# Mutating a minibinder against a periplasmic or secreted lipoprotein

The target, a periplasmic or secreted lipoprotein: MTPVLPRVSGAKVVKALGRAGFEEVATRGSHCKLRHKENARVVIVPLHRELATGTLASVLRQAGIDAGELRTLLT

The starting design, an 86-residue minibinder: QLPVSVRVDLTEDEDGDYYIDFYLNLPDGGNAAFGDAESRSLRRALRRAARRIRRAIRRARGNPRKRRRLRRALADAEDLIELAED

Modelled complex:
Amino acid sequence: MTPVLPRVSGAKVVKALGRAGFEEVATRGSHCKLRHKENARVVIVPLHRELATGTLASVLRQAGIDAGELRTLLT
Amino acid sequence: QLPVSVRVDLTEDEDGDYYIDFYLNLPDGGNAAFGDAESRSLRRALRRAARRIRRAIRRARGNPRKRRRLRRALADAEDLIELAED
Repeated sequence: MTPVLPRVSGAKVVKALGRAGFEEVATRGSHCKLRHKENARVVIVPLHRELATGTLASVLRQAGIDAGELRTLLT
Repeated sequence: QLPVSVRVDLTEDEDGDYYIDFYLNLPDGGNAAFGDAESRSLRRALRRAARRIRRAIRRARGNPRKRRRLRRALADAEDLIELAED
């Protein structure tokens, strides 16, 4: 079965990525750019109240984390 | 190594609002570090998306709510271009 991604805000995703070693480096309008402290990977997160499933999947691919890791980081 | 490609989609949500979705389509599934080549490709794709959005605004003549929502999406694309320059 395909894993179900949670319905979460961009702000919560930014917090979760912070726990995964990402730092916020810039924000323009309703988008936040983060960079990983150790591997320099860049992720851009829309700061919407609720991210569409496809958008969240894109963010996770950019971050190199899977749905299980995200669920852990959201707590 | 293999070329970097970027896809940028304009997506409409269930409330009728538009948002920008994008993918870094790297040979290893998008796990590579984001460098200058990726930044240039993203800016290029975002400028193309902005042109598509401007055309959609013109084609939505007579629908002020759709035009307003598309103008918001255009502003989002412009924000992303600025972020990609950093």

The binding site spans the target's strands, neighbouring loops and a helical stretch. The binder's second helix lies against target residues Ala26, Arg28, Ser30, His31 and Lys33. Its second strand runs past the target's Ile44 and His48 and along the helical face that carries Thr55, Ser58, Arg61 and Gln62. A binder loop reaches the target's Arg41 and Val42.

All structures and effects described here come from computational prediction, not from measurement.

## Y23Q and D79P

The first mutant changes Tyr23, a strand residue resting against the target's Arg61, and Asp79, a helix residue touching the target's Arg28. Introduced together, these mutations severely compromise predicted affinity, so the starting sequence remains the working design.

The mutant cannot be placed reliably on the target. Proline may disrupt the helix, and glutamine lacks tyrosine's aromatic surface, but their effects cannot be separated.

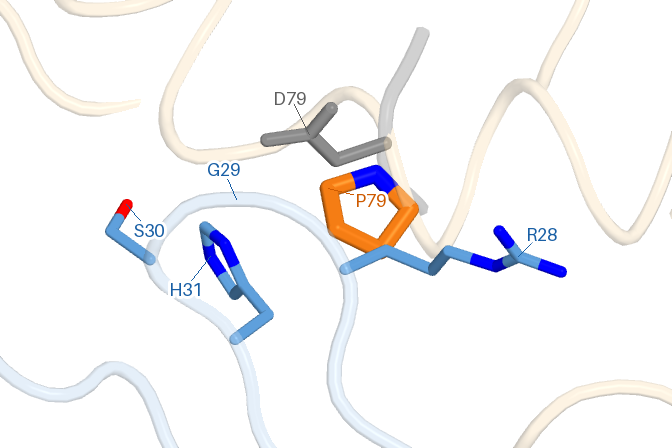
D79P, laid onto the earlier design's pose, with the old side chain in gray, the new one in orange and target residues Arg28, Gly29, Ser30 and His31 in blue. These views use one predicted model apiece and draw its polar contacts as dashes; the text goes by what most predictions agree on, which may be fewer bonds.

## D21I

Asp21, on the binder's second strand, sits against the target's Thr55. In the D21I mutant, the modelled interaction is weakened, and the mutation is dropped. No dependable binding geometry emerges. Isoleucine suits strands, so the likelier problem is the loss of a small polar group beside the threonine hydroxyl.

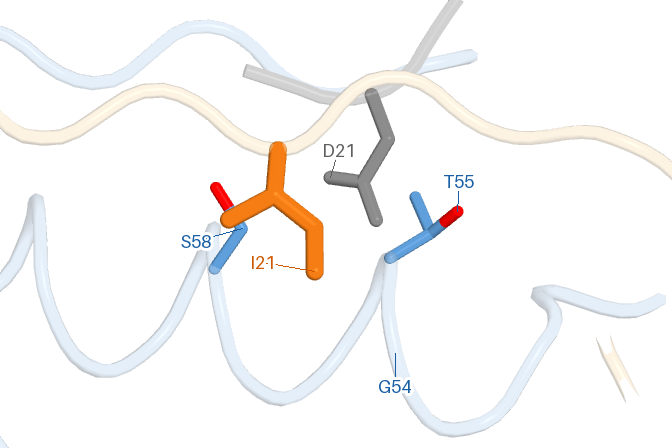
D21I beside target residues Gly54, Thr55 and Ser58.

## E14R and L80K

The binder's Glu14 lies in a loop with no consistent target contact, while its helical Leu80 nestles against the target's His31 and Ile44. Judged against the working design, this mutant's predicted hold is looser, and neither mutation is kept. Its placement is uncertain. Putting a charge against Ile44 is plausibly costly, though E14R could also contribute.

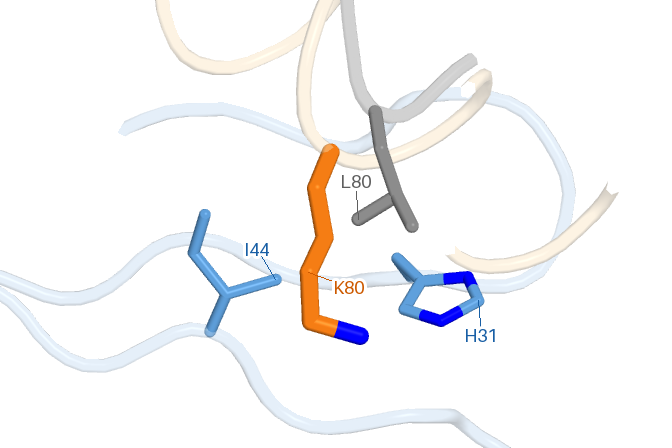
L80K beside target residues His31 and Ile44.

## A33S

Ala33, in a binder loop, only grazes the target's Asn39. Following A33S, predicted affinity increases, and this mutant becomes the working design.

The serine merely brushes the target's Arg41, which explains little. Elsewhere, binder Asp15 gains a salt bridge to target Arg49, and binder Phe34 and Asp79 reach target Ile44 and Gly29 respectively, while binder Phe22 loses its backbone hydrogen bond to target Ser58. The benefit may come indirectly, from how the loop settles.

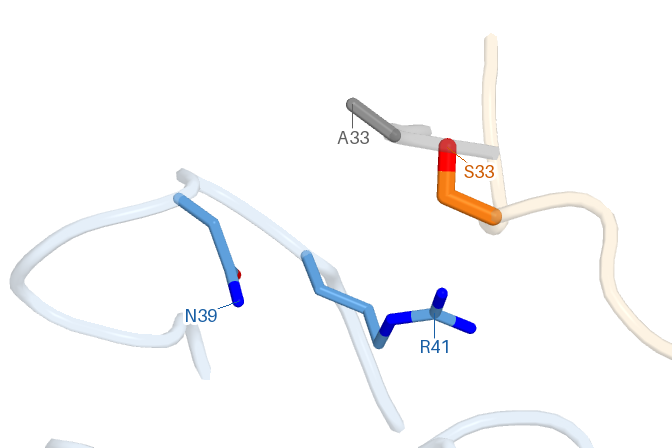
A33S beside target residues Asn39 and Arg41.

## D79E

The binder's Asp79 now lies against the target's Arg28 and Gly29. The prediction places D79E far below the working design, so aspartate stays.

Glutamate leaves Arg28 and hydrogen-bonds to the target's Ser30 and His31, and the binder shifts. Its second strand gains contacts with the target's helix, but its Tyr19 and Asp21 let go of target His48, and the salt bridge to target Arg49 breaks. The longer side chain seems to buy local bonds at the expense of the overall fit.

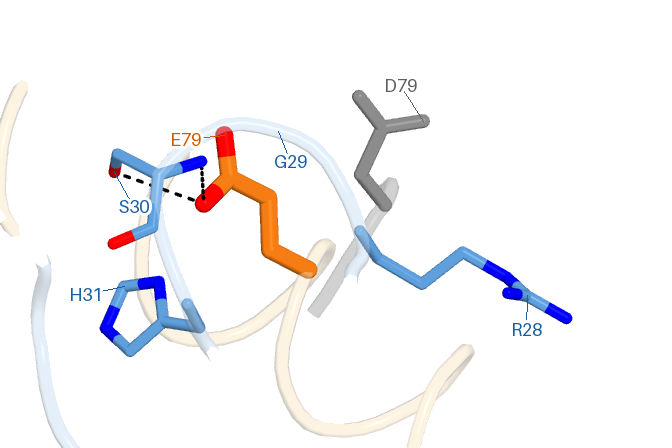
D79E beside target residues Arg28, Gly29, Ser30 and His31.

## D21F

In the working design, Asp21 hydrogen-bonds to the target's His48 and Thr55. D21F seems to hurt predicted binding badly and is discarded. The modelled complex is too uncertain to read, but phenylalanine, like isoleucine before it, cannot make those side-chain bonds, suggesting that this position needs polarity.

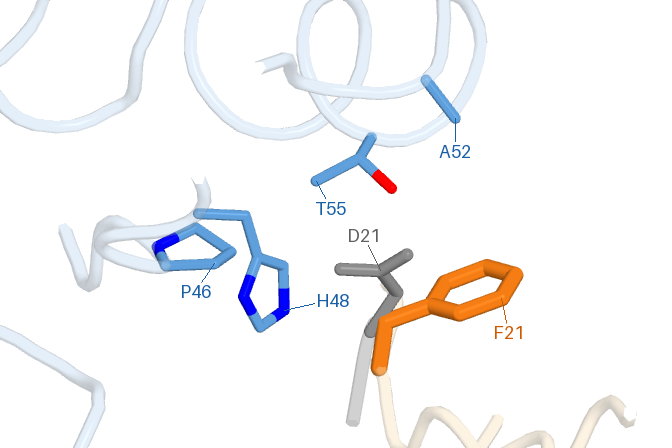
D21F beside target residues Pro46, His48, Ala52 and Thr55.

## I20T and G30Q

On the binder's second strand, Ile20 hydrogen-bonds through its backbone to the target's His31 and His48. Gly30, in a binder loop, has no lasting partner. Together, the mutations give a greatly reduced computed affinity and are set aside.

No trustworthy arrangement is predicted. Threonine may weaken the strand's hydrophobic packing, or the loop may need glycine's flexibility.

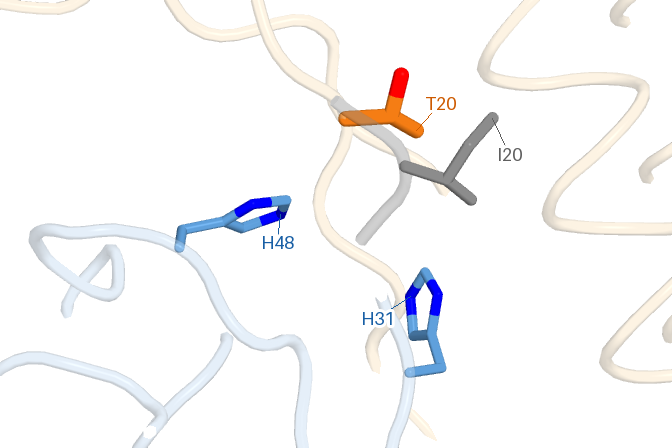
I20T beside target residues His31 and His48.

## D76A

Asp76, on the binder's second helix, hydrogen-bonds to both the side chain and the backbone of the target's Ser30. In the D76A mutant, the predicted interaction is much weaker, so Asp76 is retained. The binder no longer finds a well-defined position, probably because a methyl group cannot replace the carboxylate that ties the helix to this target loop.

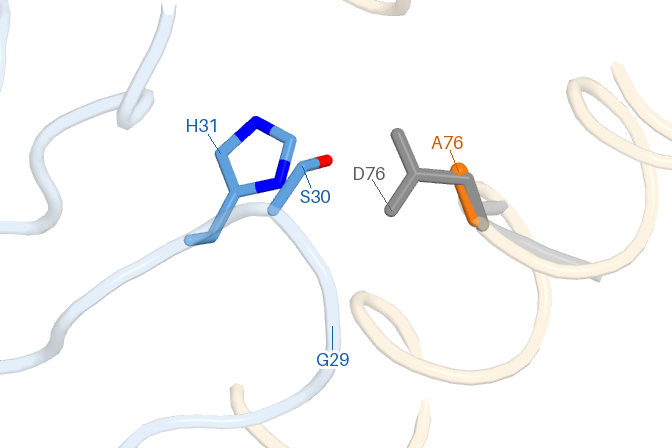
D76A beside target residues Gly29, Ser30 and His31.

## N31D and A84I

The binder's loop residue Asn31 lightly touches the target's Arg41, and Ala84, late in the binder's second helix, makes no regular contact. Compared with the working design, this mutant's modelled hold is firmer, and both mutations are carried forward.

Asp31 still only skims Arg41, although its charge is now complementary. The backbone of Ile84 hydrogen-bonds to target Lys33, and binder Asp86 gains a salt bridge to target Arg28. The helix end may be better seated, but this pair alone cannot show which mutation matters.

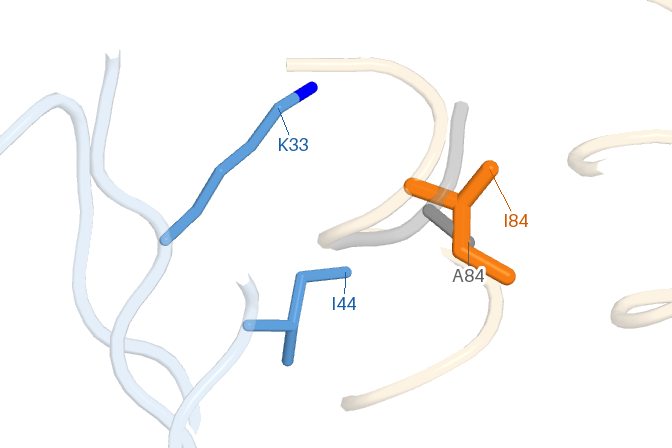
A84I beside target residues Lys33 and Ile44.

## L24F

Leu24, on the binder's second strand, touches the target's Gln62 and makes a backbone hydrogen bond to the target's Ser58. With L24F, expected affinity rises, and Phe24 joins the working design.

Phenylalanine itself makes only glancing contact with target Ser58 and Arg61. In the nearby binder loop, however, Asp31 forms a salt bridge with target Arg41, and Ala32 trades a backbone bond to Arg41 for contact with target Gln62. The ring may work by repositioning that loop.

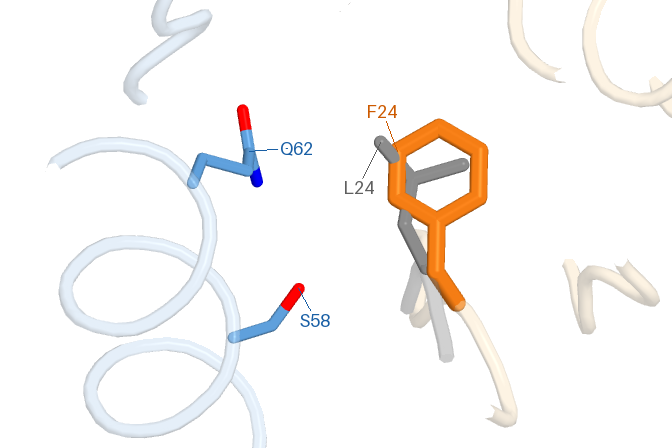
L24F beside target residues Ser58 and Gln62.

## F24A and S33G

Both binder residues sit at the fringe of the interface, Phe24 near target Ser58 and Arg61, and Ser33 near target Arg41. The calculation ranks the double mutant below the working design, which stays as it is.

Ala24 recovers the backbone bond to Ser58, Gly33 brushes target Arg41, Val42 and Gln62, and binder Phe34 pairs its backbone with Val42. However, the binder loses its Asp31 salt bridge, its Ala32 contact with Gln62 and its Asp21 hydrogen bond to target Thr55. This fits the idea that the removed side chains position their neighbours, without showing which matters more.

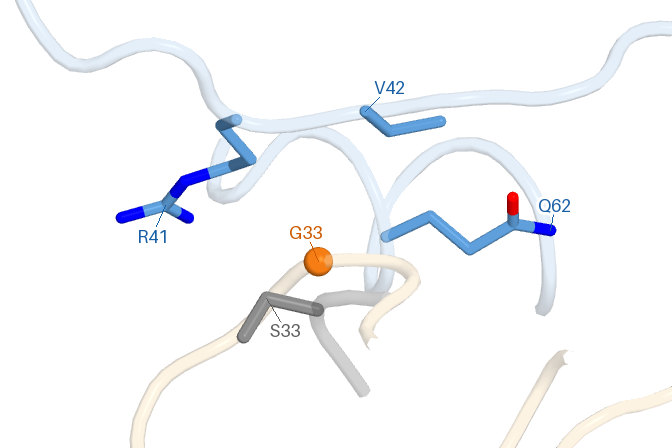
S33G beside target residues Arg41, Val42 and Gln62.

## D76Y and D86L

The binder's Asp76 hydrogen-bonds to target Ser30, while its terminal Asp86 touches target Ala26 and pairs with target Arg28. Replacing both appears very damaging to predicted binding, and the aspartates stay.

Tyr76 and Leu86 still touch Ser30 and Arg28 respectively, but the hydrogen bonds and salt bridge are gone. Binder Glu82 also leaves Arg28, and binder Leu83 loses its backbone bond to target Lys33. Simple contact is apparently a poor substitute for polar pairing here.

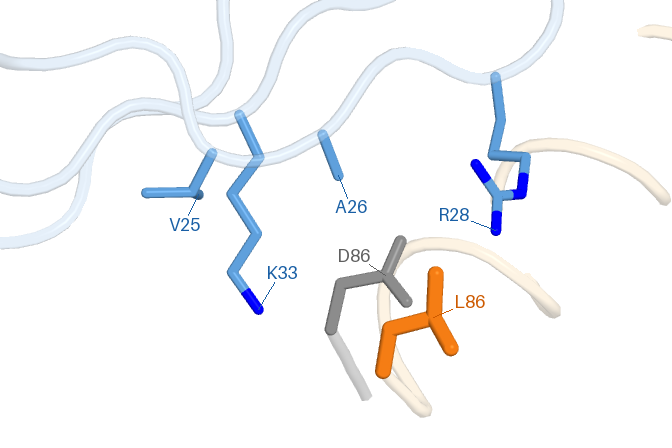
D86L beside target residues Val25, Ala26, Arg28 and Lys33.

## I84A

This mutation returns the binder's Ile84, whose backbone bonds to target Lys33, to alanine. Introduced alone, it sharply lowers predicted affinity, so isoleucine is kept.

Ala84 hardly reaches Lys33. Farther away, binder Ile20 loses its packing against target His31, and binder Tyr23 its hydrogen bond to target Thr55. The reversal shows that Ile84 matters in its own right, perhaps because its bulk holds the helix end where the backbone can meet the lysine.

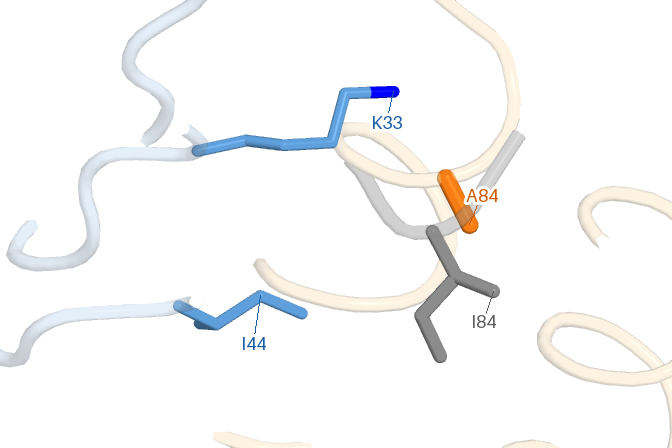
I84A beside target residues Lys33 and Ile44.

## Y19I

Tyr19, on the binder's second strand, leans on the target's His48. In the Y19I mutant, the computed interaction is about the same, and the working design keeps tyrosine.

Isoleucine also rests against His48. Binder Ile20 gains a backbone bond to that histidine, while binder Ala32 loses touch with target Gln62. The aromatic ring and its hydroxyl seem dispensable.

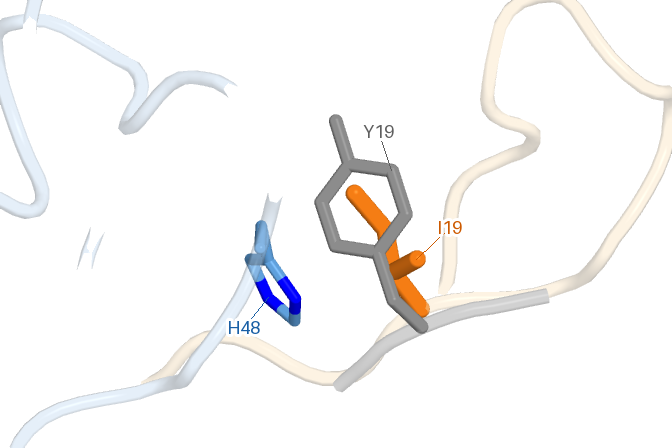
Y19I beside target residue His48.

## L83I

The binder's helical Leu83 fits among target Ala26, Arg28, His31, Cys32 and Lys33, with a backbone bond to the lysine. Set against the working design, L83I has a far looser predicted grip and is rejected.

Isoleucine keeps most of these contacts, exchanging Cys32 for target Thr27, while binder Asp86 and Ala32 slip away from target Ala26 and Gln62 respectively. Such modest changes do not fully explain the large drop. Branching close to the backbone may suit both the pocket and the helix less well.

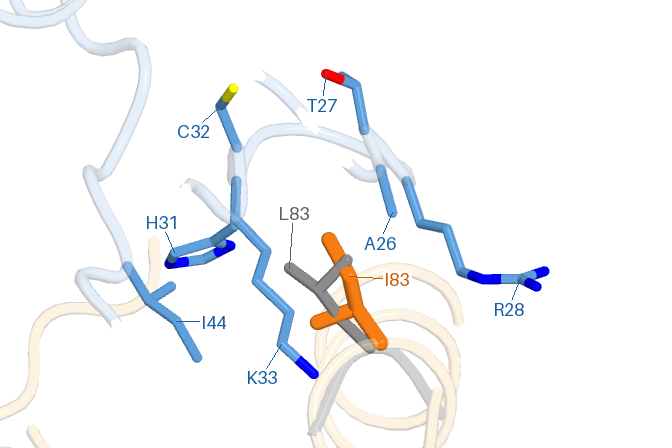
L83I among target residues Ala26, Thr27, Arg28, His31, Cys32, Lys33 and Ile44.

## D31E and D86E

The binder's Asp31 and Asp86 form salt bridges with target Arg41 and Arg28 respectively. When both are lengthened to glutamate, modelled affinity decreases steeply, and neither mutation is adopted.

Both bridges survive, but position 86 loses target Ala26, binder Glu82 loses Arg28, and binder Ala32 loses target Gln62. Since charge is unchanged, side-chain length probably matters at one or both positions.

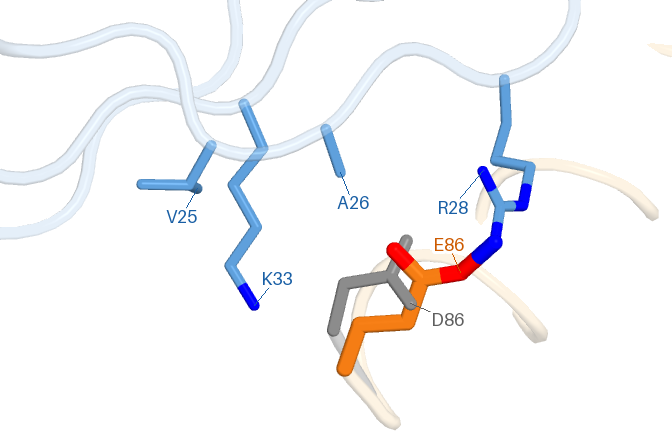
D86E beside target residues Val25, Ala26, Arg28 and Lys33.

## The final design and what this target wants

The best design overall carries L24F, N31D, A33S and A84I. It is predicted to bind far better than the starting design, with a confidently modelled interface.

Its sequence: QLPVSVRVDLTEDEDGDYYIDFYFNLPDGGDASFGDAESRSLRRALRRAARRIRRAIRRARGNPRKRRRLRRALADAEDLIELIED

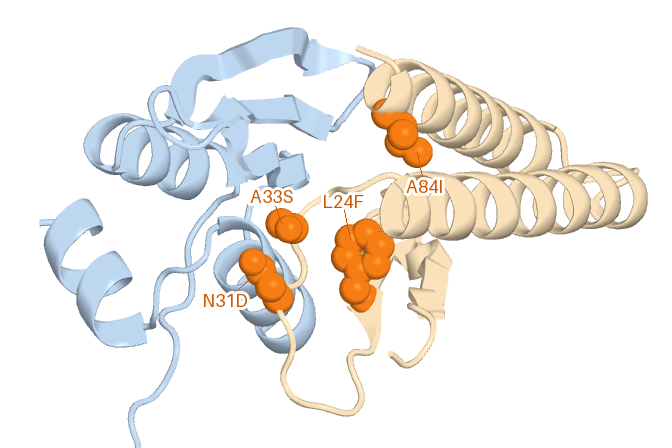
The whole final complex, with the target in pale blue, the binder in pale orange and side chains that differ from the start as orange spheres.

Along the binder's second helix, the predictions favor short acids and closely fitting hydrophobic residues. Asp76 bonds to target Ser30, and Asp79 sits by target Arg28 and Gly29. Leu80 covers target His31 and Ile44, Leu83 fills the space between target Ala26 and Lys33, and Ile84 supports a backbone bond to that lysine.

On the binder's second strand, they favor a small polar Asp21 against target Thr55 and a bulky Phe24, while position 19 accepts tyrosine or isoleucine. The binder's Ile20, Phe22, Tyr23 and loop residue Phe34 supply further packing, though none is tested alone. In the binder's loops, serine is preferred to alanine at 33, and Asp31 and Asp86 suit the target's Arg41 and Arg28, on evidence from paired mutations only.

The predictions argue against hydrophobic replacements for the interface aspartates, against alanine at 84 and, less certainly, against proline at 79 or lysine at 80. Even conservative swaps deserve caution: D79E and L83I preserve the chemistry but change the shape, and each carries a large predicted cost.